# Editing an antibody Fv against cyclic pyranopterin monophosphate synthase

The target is bacterial cyclic pyranopterin monophosphate synthase: MSEHGFSHISKDGEPSMVDVGDKKVTDRIAIARAIVELGNEIVREITDNGFQTKKGPVFQVASLAGIMATKRTSDLIPLCHPLALNKADVDIKIISDTEAQVDCLVKTSGKTGVEMEALTGATVAALTIYDMCKAMSHEIKIKEVKLIHKSGGKKDYNAEEK

The starting Fv, numbered sequentially along each chain: VH: EVQLVQSGAEVKKPGSSVKVSCKASGGEDDDGDISWVRQAPGQGLEWMGGIDEFYKFPNYAQKFQGRVTITADESTSTAYMELSSLRSEDTAVYYCARQSKNLQNKIIWGQGTLVTVSS VL: NFMLTQPHSVSESPGKTVTISCTRSSGNIRMVLIYWYQQRPGSAPTTVIYRGDINSSGVPDRFSGSIDSSSNSASLTISGLKTEDEADYYCQSLRPDPQKWVFGGGTKLTVL

Modelled complex:
Amino acid sequence: MSEHGFSHISKDGEPSMVDVGDKKVTDRIAIARAIVELGNEIVREITDNGFQTKKGPVFQVASLAGIMATKRTSDLIPLCHPLALNKADVDIKIISDTEAQVDCLVKTSGKTGVEMEALTGATVAALTIYDMCKAMSHEIKIKEVKLIHKSGGKKDYNAEEK
Amino acid sequence: EVQLVQSGAEVKKPGSSVKVSCKASGGEDDDGDISWVRQAPGQGLEWMGGIDEFYKFPNYAQKFQGRVTITADESTSTAYMELSSLRSEDTAVYYCARQSKNLQNKIIWGQGTLVTVSS
Amino acid sequence: NFMLTQPHSVSESPGKTVTISCTRSSGNIRMVLIYWYQQRPGSAPTTVIYRGDINSSGVPDRFSGSIDSSSNSASLTISGLKTEDEADYYCQSLRPDPQKWVFGGGTKLTVL
């Protein structure tokens, strides 16, 4: 029995997909978060113009990009199982004078969790914000991407315990 | 324009519970986080907690953890705050407030609900 | 875990200008959203300024908000003071994740 926690490694030390064939189907939820440092000038430009840039409606485009990315996760993350998703949503908020927050919620009925789908959605939405705003600054950062909640698997997780 | 309408004033005995409602009206605008704030007579504003619109998780101020429950019913556009184990120092005006996502984070206040706790 | 400190009271004559300060005790003032509320006796608070410097709908231009990073503070400035400006004024900070609201202690404005 491996005690190392590396589920994508076979006994021979080679990458492999986790076998989930014997797992029970459950309702599984994950929420991931990205924080994007935009700076005050970009935040004001977006909010003064009704959340628009010259490239279009930033948060609407980024939300759609994130949602689409959740459906492509197994194409991007090589050892993830392809999953049919019940729900994928992205919410984007201004949270300070300089920052936007992206939350990506994903639900499935299945045998494996959807934390990678949520993380992928949050990441691609953040990248899309970057792309749509990059003409105004080269100092834009994606400061963090993290899981904040999962449930429906063997063990629940909530990042907000502090 | 959205308005927040709260339930009417209540008089309660110590040890009981109160549940205050906050209904959005004047439009079908359900987006935005709801917070609950109280103000004891002659005192400032005190945040009690709130509920996130997106994933419906409540968050409570430490002072009220364990005594307050905040919920929302999307079908009626109504949020609720329940405070249990009431004491005389819980006498206050209780406000709901909504942070509108679509109105550039504007905050809209309810009219307030007086809760009086007396023996 | 920080506090917002306001003066307990300020006073000034009609027609003059007053500034009410709101100082954040720790952490950067620009890493939260700053709001200002006006509250008249017996009434609910109303939003005057949101996100530091934007007037709420219907609030006259003689009200203005500002943020000063060097003093780690927000300010509400009211020029051309009128007797109807007499009220309690609260600053408040908000960061949506986790959702936390921190209120200043409030400032009583008296118009002499």
């Amino acid at each position: 029995m491996s005690e190392h926690g590396f589920s994508h490694i076979s006994k021979d030390g080679e990458p492999s997909m986790v076998d989930v064939g014997d797992k029970k189907v459950t309702d599984r939820i994950a929420i991931a978060r990205a924080i994007v440092e935009l700076g005050n000038e970009i935040v004001r430009e977006i909010t003064d113009n009704g959340f628009q840039t010259k490239k279009g409606p930033v948060f609407q485009v980024a939300s759609l990009a994130g949602i689409m990315a959740t459906k492509r996760t197994s194409d991007l993350i090589p050892l993830c199982h392809p999953l049919a998703l019940n729900k994928a949503d992205v919410d984007i908020k201004i949270i300070s004078d300089t920052e936007a927050q992206v939350d990506c919620l994903v639900k499935t009925s299945g045998k494996t969790g959807v934390e990678m789908e949520a993380l992928t959605g949050a990441t691609v939405a953040a990248l899309t914000i970057y792309d749509m705003c990059k003409a105004m600054s080269h100092e834009i950062k994606i400061k963090e991407v993290k899981l904040i909640h999962k449930s429906g698997g063997k063990k629940d997780y909530n990042a907000e315990e502090k | 324009e959205v308005q927040l309408v709260q339930s009417g004033a209540e008089v309660k005995k110590p040890g009981s519970s109160v549940k205050v409602s906050c209904k959005a009206s004047g439009g079908e605008d359900d987006d935005g986080d709801i917070s609950w704030v109280r103000q004891a007579p002659g005192q400032g504003l005190e945040w009690m907690g709130g509920i996130d619109e997106f994933y419906k998780f409540p968050n409570y101020a430490q002072k009220f953890q364990g005594r307050v429950t905040i919920t929302a019913d999307e079908s009626t556009s109504t949020a609720y705050m329940e405070l249990s184990s009431l004491r005389s120092e819980d006498t206050a005006v209780y406000y709901c407030a909504r942070q509108s996502k679509n109105l550039q984070n504007k905050i809209i206040w309810g009219q307030g609900t007086l809760v009086t706790v007396s023996s | 875990n920080f506090m917002l400190t306001q003066p307990h009271s300020v006073s000034e004559s009609p027609g003059k200008t007053v500034t009410i300060s709101c100082t954040r005790s720790s952490g950067n003032i620009r890493m939260v959203l700053i709001y200002w509320y006006q509250q008249r006796p017996g009434s609910a608070p109303t939003t005057v300024i949101y996100r530091g410097d934007i007037n709420s709908s219907g609030v006259p231009d003689r009200f203005s908000g500002s943020i000063d990073s060097s003093s780690n503070s927000a300010s509400l400035t009211i020029s051309g003071l009128k007797t109807e400006d007499e009220a309690d004024y609260y600053c408040q900070s908000l960061r949506p994740d986790p959702q936390k609201w921190v209120f200043g202690g409030g400032t009583k404005l008296t118009v002499l």

All structures and binding effects here are computed predictions, not laboratory measurements.

## Round 1: heavy-chain p.Phe54Arg, light-chain p.Leu33Phe

Heavy-chain Phe54 rests against target Asp89, Val90, Asp91, Asp103 and Leu105, and light-chain Leu33 against target Ile94, Ile95 and Ser96. What do these edits do to engagement?

Prediction: Probably weaken it. The starting design remains the incumbent.

Arg54 forms salt bridges with target Asp89 and Asp91, and Phe33 keeps leucine's partners. However, heavy-chain Asp33 and Asp52 lose their bridges to target Lys93, which may outweigh the gain.

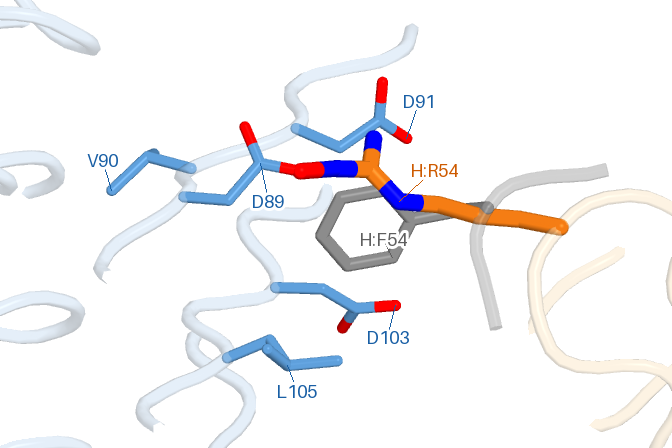
Heavy-chain p.Phe54Arg, old side chain gray and new orange, with target residues including Asp89 and Asp91 in blue. The close-ups each come from a single predicted structure, whose polar contacts are dashed; the description keeps to bonds found in a majority of the models.

## Round 2: heavy-chain p.Asp52Asn/p.Phe54Arg/p.Asn102Pro

Asp52 pairs with target Lys93, Phe54 covers the patch around target Asp91, and Asn102 has no steady partner. Is this variant an improvement?

Prediction: Yes, and it becomes the incumbent.

Arg54 lies against target Asp91, Asn52 and Pro102 make no lasting contact, and light-chain Asp97 gains a hydrogen bond to target Gln101. A more positive loop may suit this acidic patch, though no edit is tested alone.

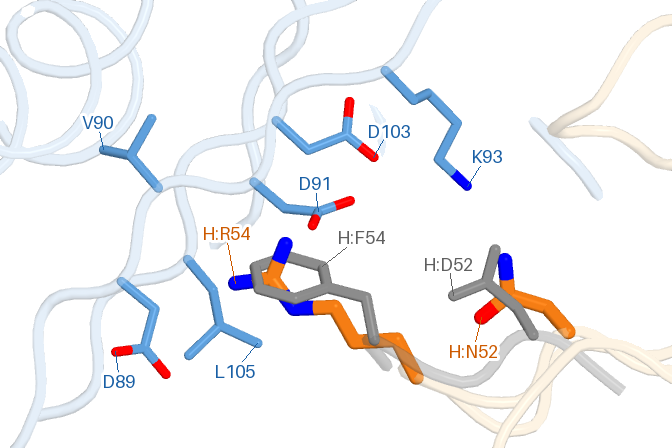
Heavy-chain p.Asp52Asn/p.Phe54Arg with target Asp89, Asp91 and Lys93.

## Round 3: light-chain p.Leu33Phe/p.Pro98Ile

Leu33 touches target Ile95 and Ser96, while Pro98 has no stable contact. Is the pair positive, negative or null for affinity?

Prediction: Strongly negative, most likely. The incumbent stays.

No reliable binding arrangement emerges, so contacts cannot explain the drop.

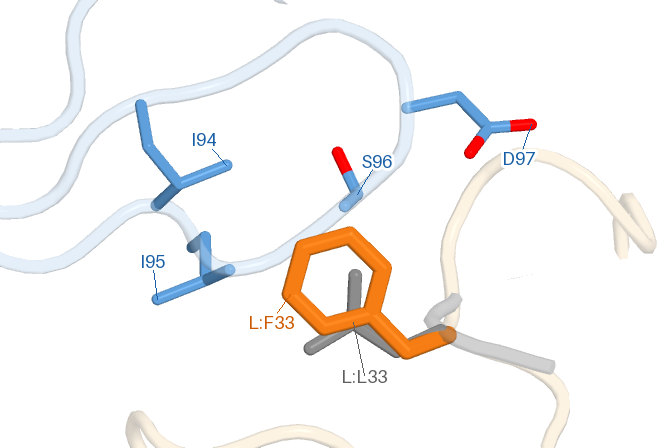
Light-chain p.Leu33Phe with target Ile94 through Asp97.

## Round 4: heavy-chain p.Tyr55Phe, light-chain p.Leu33Phe/p.Gly52Asn

Heavy-chain Tyr55 touches target Ile31 and Leu105 and hydrogen-bonds to target Asp103. Light-chain Leu33 meets target Ile95 and Ser96; light-chain Gly52 lacks a partner. How would the edited binder's affinity compare?

Prediction: Roughly unchanged, so nothing is kept.

The pose shifts. Phe55 adds target Asp89, Val90, Asp91 and Cys104, Phe33 spans target Ile94 through Asp97, and light-chain Asn52 grazes target Asp97. Light-chain Arg30 lets go of that aspartate, perhaps offsetting the broader packing.

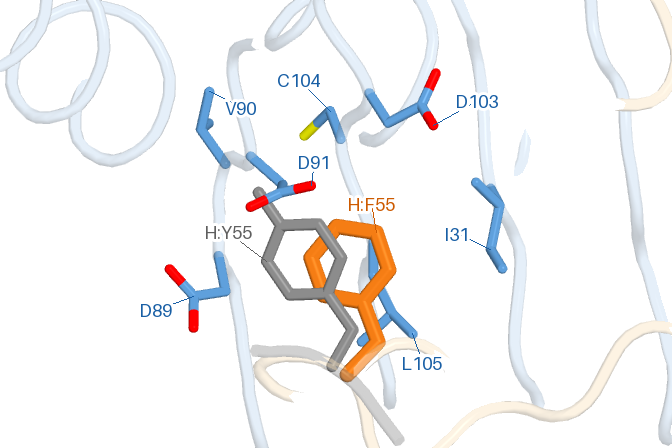
Heavy-chain p.Tyr55Phe with target Ile31 and Asp103, the old binder overlaid on the new pose.

## Round 5: heavy-chain p.Tyr55Asn, light-chain p.Arg51His/p.Asp97Gly

Heavy-chain Tyr55 sits on target Ile31, Asp103 and Leu105. Light-chain Arg51 touches target Thr47, and light-chain Asp97 bridges target Arg33 and Lys93. Should we expect binding to stay intact or change?

Prediction: Change, much for the worse. The edits are dropped.

The complex cannot be placed with confidence. Removing both an aromatic ring and a salt-bridging acid is a plausible cause.

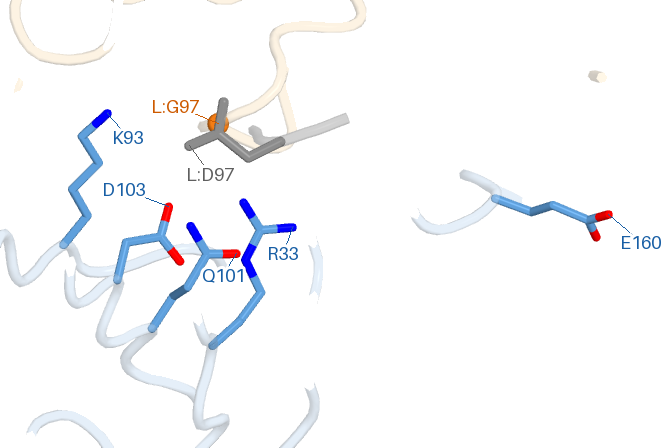
Light-chain p.Asp97Gly with target Arg33 and Lys93.

## Round 6: heavy-chain p.Tyr55Phe, light-chain p.Ile34Val

Tyr55 has its hydrogen bond to target Asp103, while Ile34 makes no steady contact. What follows for engagement?

Prediction: Probably no change. The incumbent holds.

In a shifted pose, Phe55 spreads onto target Asp89 through Asp91, but light-chain Arg30 and Asp53 release target Asp97 and Arg44. Gains and losses seem to cancel.

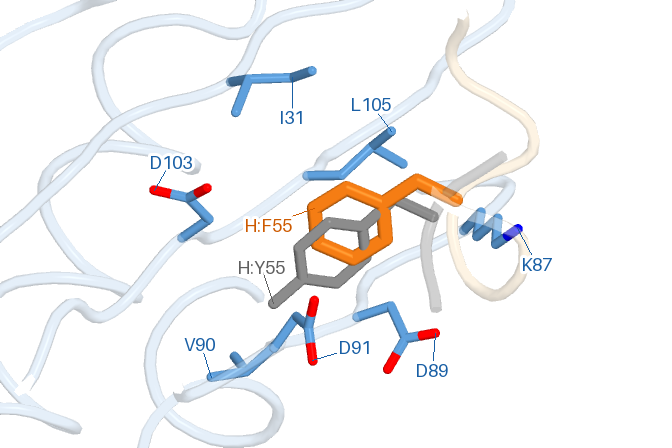
Heavy-chain p.Tyr55Phe with target Asp89 and Asp103, the old binder overlaid on the new pose.

## Round 7: heavy-chain p.Tyr55Phe, light-chain p.Leu33Phe/p.Gln99Asp

Tyr55 lies by target Asp103 and Leu33 by target Ile95, while Gln99 has no regular partner. Does this combination improve on the incumbent?

Prediction: Yes. All three edits carry forward.

The pose shifts, and both phenylalanines pack as in round 4. Asp99 forms salt bridges with target Arg33 and Lys93, despite nearby target Asp103. This pairing probably makes the difference, although round 4 also carries light-chain p.Gly52Asn.

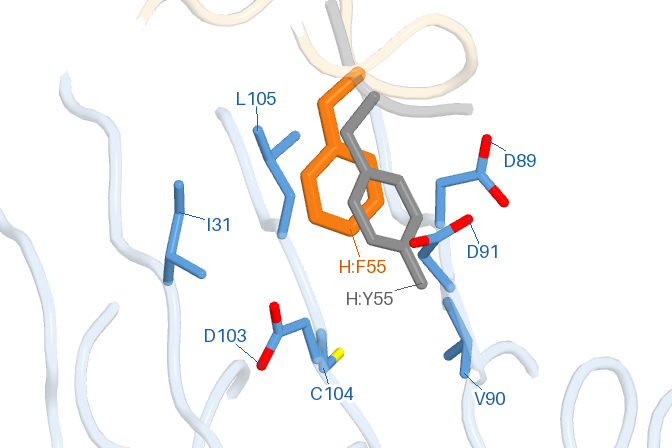
Heavy-chain p.Tyr55Phe with target Val90 and Cys104, the old binder overlaid on the new pose.

## Round 8: heavy-chain p.Phe55Met/p.Pro102Ile, light-chain p.Asp97Ile

Phe55 covers the strands around target Asp91. Pro102 touches target Phe51 and Phe59 and shares a backbone hydrogen bond with target Ile94. Light-chain Asp97 bridges target Arg33 and Lys146. Positive, negative or null for affinity?

Prediction: Very negative, most likely. Nothing is kept.

Met55 covers less, Ile102 disengages, and Ile97 touches target Arg33 without pairing with its charge. Any of these losses could contribute.

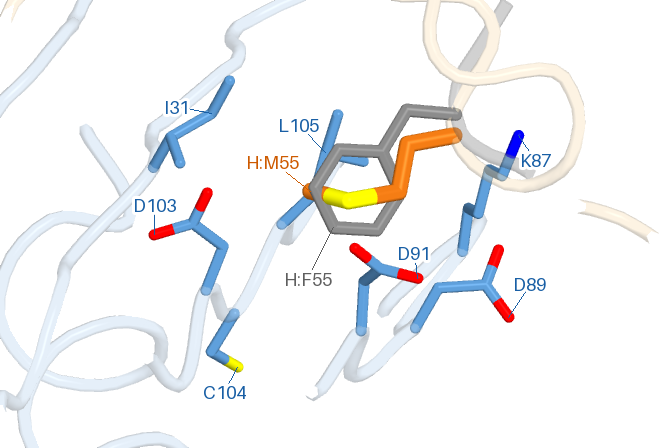
Heavy-chain p.Phe55Met with target Ile31, Asp91 and Leu105.

## Round 9: heavy-chain p.Pro102Leu, light-chain p.Met31Leu/p.Arg95Leu

Pro102 meets the target's Phe51 and Phe59. Met31 brushes target Ile95, Ser96 and Glu99, and Arg95 pairs with target Glu161. Imagine leucine at all three binder positions: how does affinity compare?

Prediction: Comparable. The incumbent remains.

Leu102 and Leu95 have no lasting contacts, and Leu31 stays peripheral. New contacts, from heavy-chain Arg54 to the target Val90 backbone and light-chain Arg51 to target Thr47, may compensate.

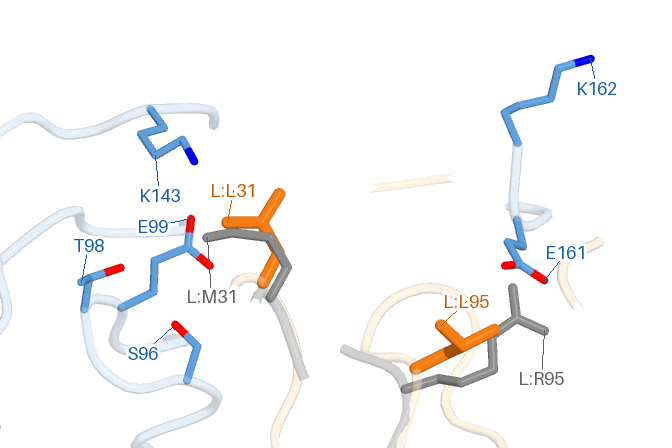
Light-chain p.Met31Leu/p.Arg95Leu with target Glu99 and Glu161.

## Round 10: light-chain p.Met31His/p.Arg51Tyr/p.Asp99Gln

Met31 and Arg51 only skim the target, whereas Asp99 bridges target Arg33 and Lys93. Does binding stay intact or change?

Prediction: It changes for the worse, and the incumbent stands.

His31 and Tyr51 remain marginal, while Gln99 offers just a hydrogen bond to target Lys93. The lost charge is the likeliest cause, consistent with round 7.

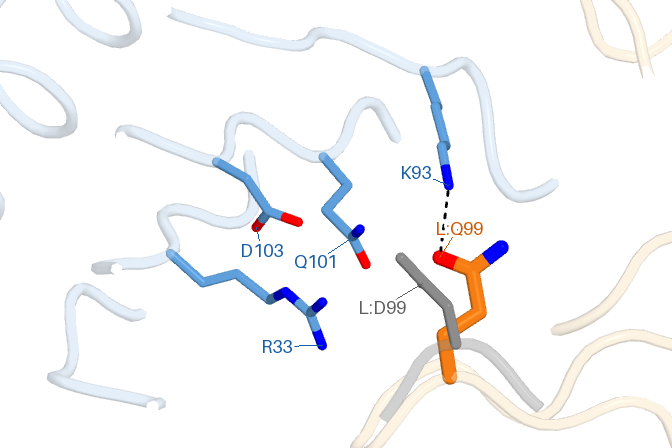
Light-chain p.Asp99Gln with target Arg33 and Lys93.

## Round 11: heavy-chain p.Phe55Met, light-chain p.Phe33Val

Phe55 lies across neighbouring target strands, and Phe33 along target Ile94 through Asp97. What happens to engagement?

Prediction: It probably becomes far weaker. Both rings stay.

Met55 retains only target Asp89, Asp91 and Leu105, and Val33 only target Ile95 and Ser96. Broad, flat rings seem to cover these surfaces better than flexible or short side chains.

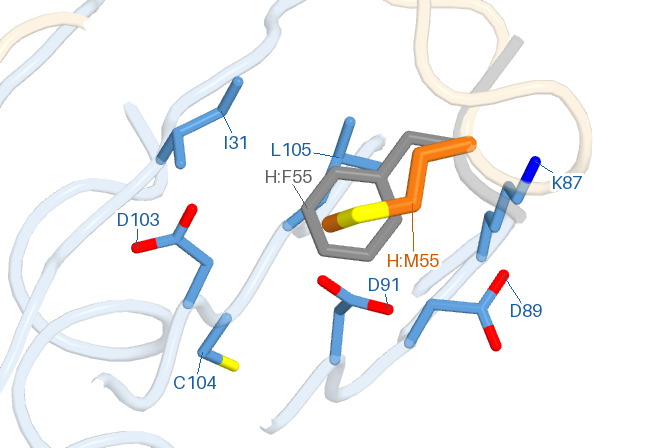
Heavy-chain p.Phe55Met with target Asp89, Asp91 and Leu105.

## Round 12: heavy-chain p.Arg54Trp/p.Pro102Trp, light-chain p.Arg95Lys

Arg54 bridges target Asp89 and Asp91. Pro102 contacts target Phe51, Phe59 and Ile94, and Arg95 pairs with target Glu161. Is this variant an improvement?

Prediction: No, a large step backward, and it is discarded.

Trp54 hydrogen-bonds to the target Val90 backbone but cannot form salt bridges. Trp102 keeps only target Phe51. Since Lys95 preserves its bridge, the tryptophans are the likelier cause.

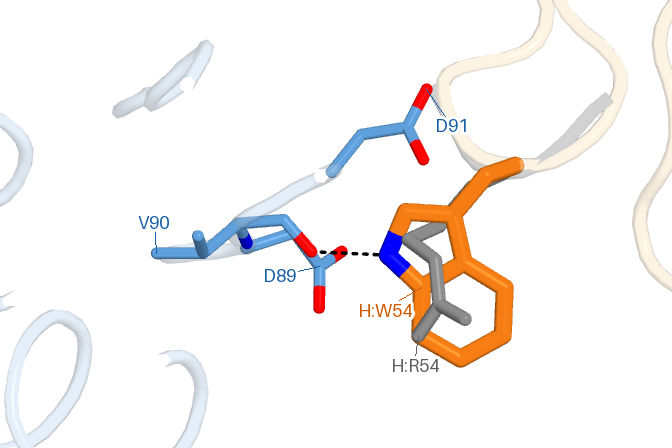
Heavy-chain p.Arg54Trp with target Asp89, Val90 and Asp91.

## Round 13: heavy-chain p.Phe57Leu, light-chain p.Phe33Leu/p.Arg95Lys

Phe57 rests on target Ile31 and His149, Phe33 spans target Ile94 through Asp97, and Arg95 bridges target Glu161. How would you rate these edits for affinity?

Prediction: Negative, most likely. None is kept.

Leu57 loses target His149, Leu33 loses target Ile94 and Asp97, and Lys95 hardly reaches target Glu161. Several small losses probably add up.

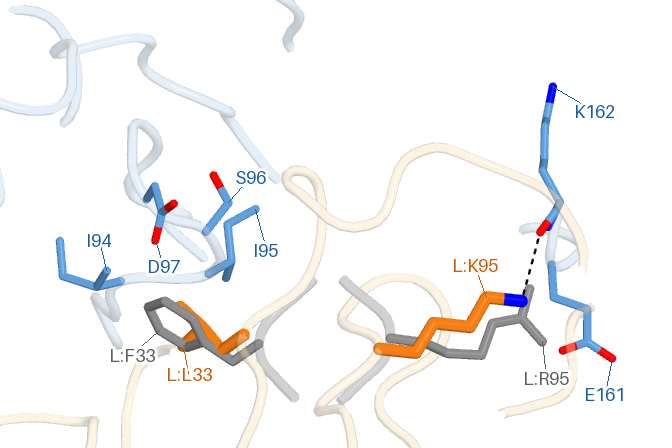
Light-chain p.Phe33Leu/p.Arg95Lys with target Ile95 and Glu161.

## Round 14: light-chain p.Phe33Asn/p.Arg51Phe/p.Arg95Lys

Phe33 covers the stretch around target Ile95, Arg51 grazes target Val43 and Thr47, and Arg95 pairs with target Glu161. How would this version's affinity compare?

Prediction: Lower than that of the incumbent, which stays.

Asn33 leaves the stretch and Lys95 loses its partner. Light-chain Phe51 settles on target Ile95 and Ser96, apparently an incomplete substitute.

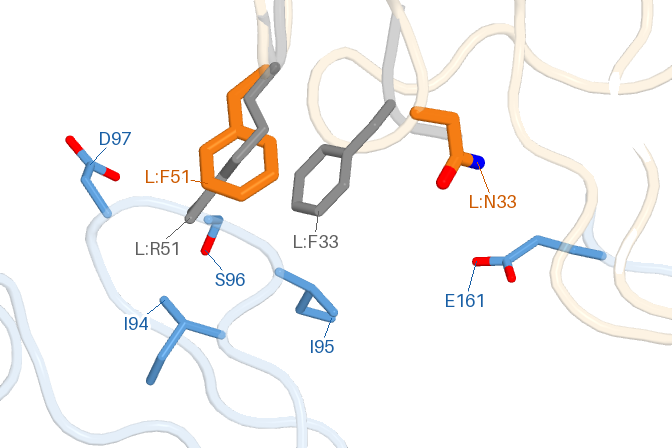
Light-chain p.Phe33Asn/p.Arg51Phe with target Ile95 and Ser96, the old binder overlaid on the new pose.

## Round 15: light-chain p.Val32Ser/p.Pro96Tyr

Val32 brushes target Ile95 and Ser96. Pro96 touches target Ile95, and its backbone hydrogen-bonds to target Arg33. Should binding hold steady or change?

Prediction: Change for the better, giving a new incumbent.

Tyr96 keeps proline's contacts and adds packing against target Lys93, while Ser32 stays peripheral. An aromatic ring beside lysine's long side chain plausibly helps, though the edits are not tested separately.

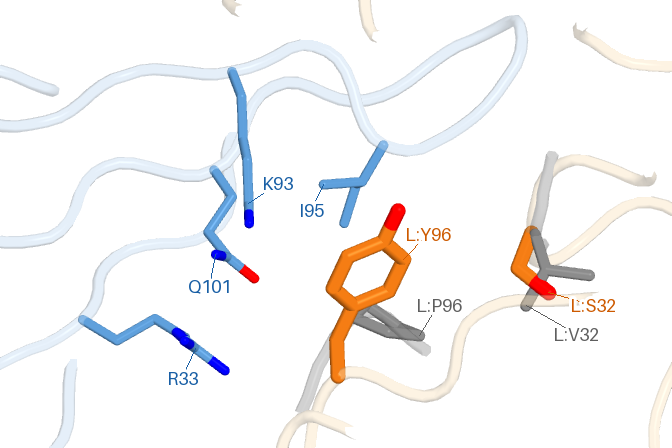
Light-chain p.Val32Ser/p.Pro96Tyr with target Arg33, Lys93 and Ile95.

## Round 16: heavy-chain p.Lys101Asp, light-chain p.Pro98Trp

Lys101 bridges target Asp91, and Pro98 leans on target Glu160 and Glu161. What is the consequence for engagement?

Prediction: Probably weaker engagement. Neither edit is kept.

Asp101 has no steady contact, Trp98 hydrogen-bonds to target Asp103, and heavy-chain Arg54 loses its bridge to target Asp91. Reversing a positive charge beside this acidic patch is probably costly.

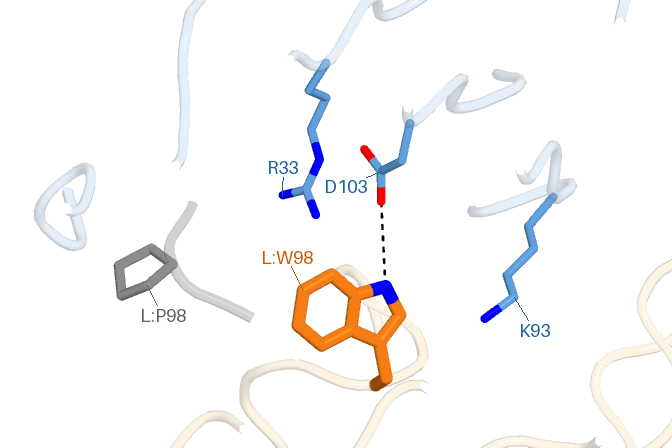
Light-chain p.Pro98Trp with target Arg33, Lys93 and Asp103, the old binder overlaid on the new pose.

## The final design

The overall best comes from round 15: VH: EVQLVQSGAEVKKPGSSVKVSCKASGGEDDDGDISWVRQAPGQGLEWMGGINERFKFPNYAQKFQGRVTITADESTSTAYMELSSLRSEDTAVYYCARQSKPLQNKIIWGQGTLVTVSS VL: NFMLTQPHSVSESPGKTVTISCTRSSGNIRMSFIYWYQQRPGSAPTTVIYRGDINSSGVPDRFSGSIDSSSNSASLTISGLKTEDEADYYCQSLRYDPDKWVFGGGTKLTVL

It carries heavy-chain p.Asp52Asn/p.Phe54Arg/p.Tyr55Phe/p.Asn102Pro and light-chain p.Val32Ser/p.Leu33Phe/p.Pro96Tyr/p.Gln99Asp. It is predicted to bind far better than the starting design, with a confidently modelled interface.

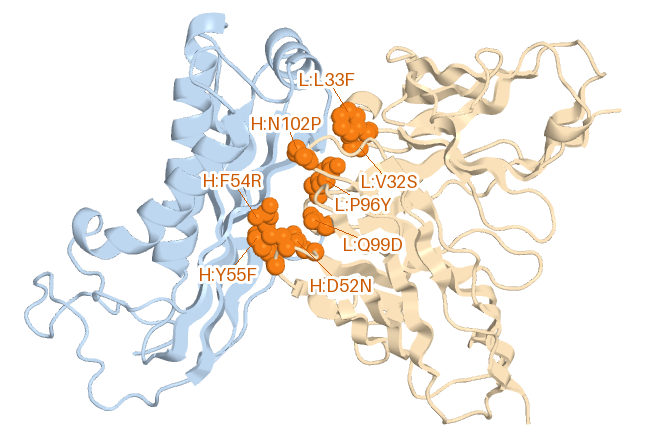
The final complex, target pale blue and binder pale orange, with side chains changed from the start as orange spheres.

## What does this target want?

The predictions favor matched charges: heavy-chain Arg54 and Lys101 at the target's Asp89 and Asp91 patch, and light-chain Asp97 and Asp99 facing target Lys146 and Arg33.

They also favor aromatic cover across the strands: heavy-chain Phe55 and Phe57 around target Ile31, and light-chain Phe33 and Tyr96 around target Ile95. Heavy-chain Pro102 and light-chain Arg95 make contacts too, but appear more replaceable.

Context matters, since heavy-chain Arg54 and light-chain Phe33 enter in both losing and winning combinations, and every edit comes with others. With that caution, the predictions argue against stripping the paired charges, replacing the rings with smaller or flexible side chains, or putting tryptophans at heavy-chain positions 54 and 102.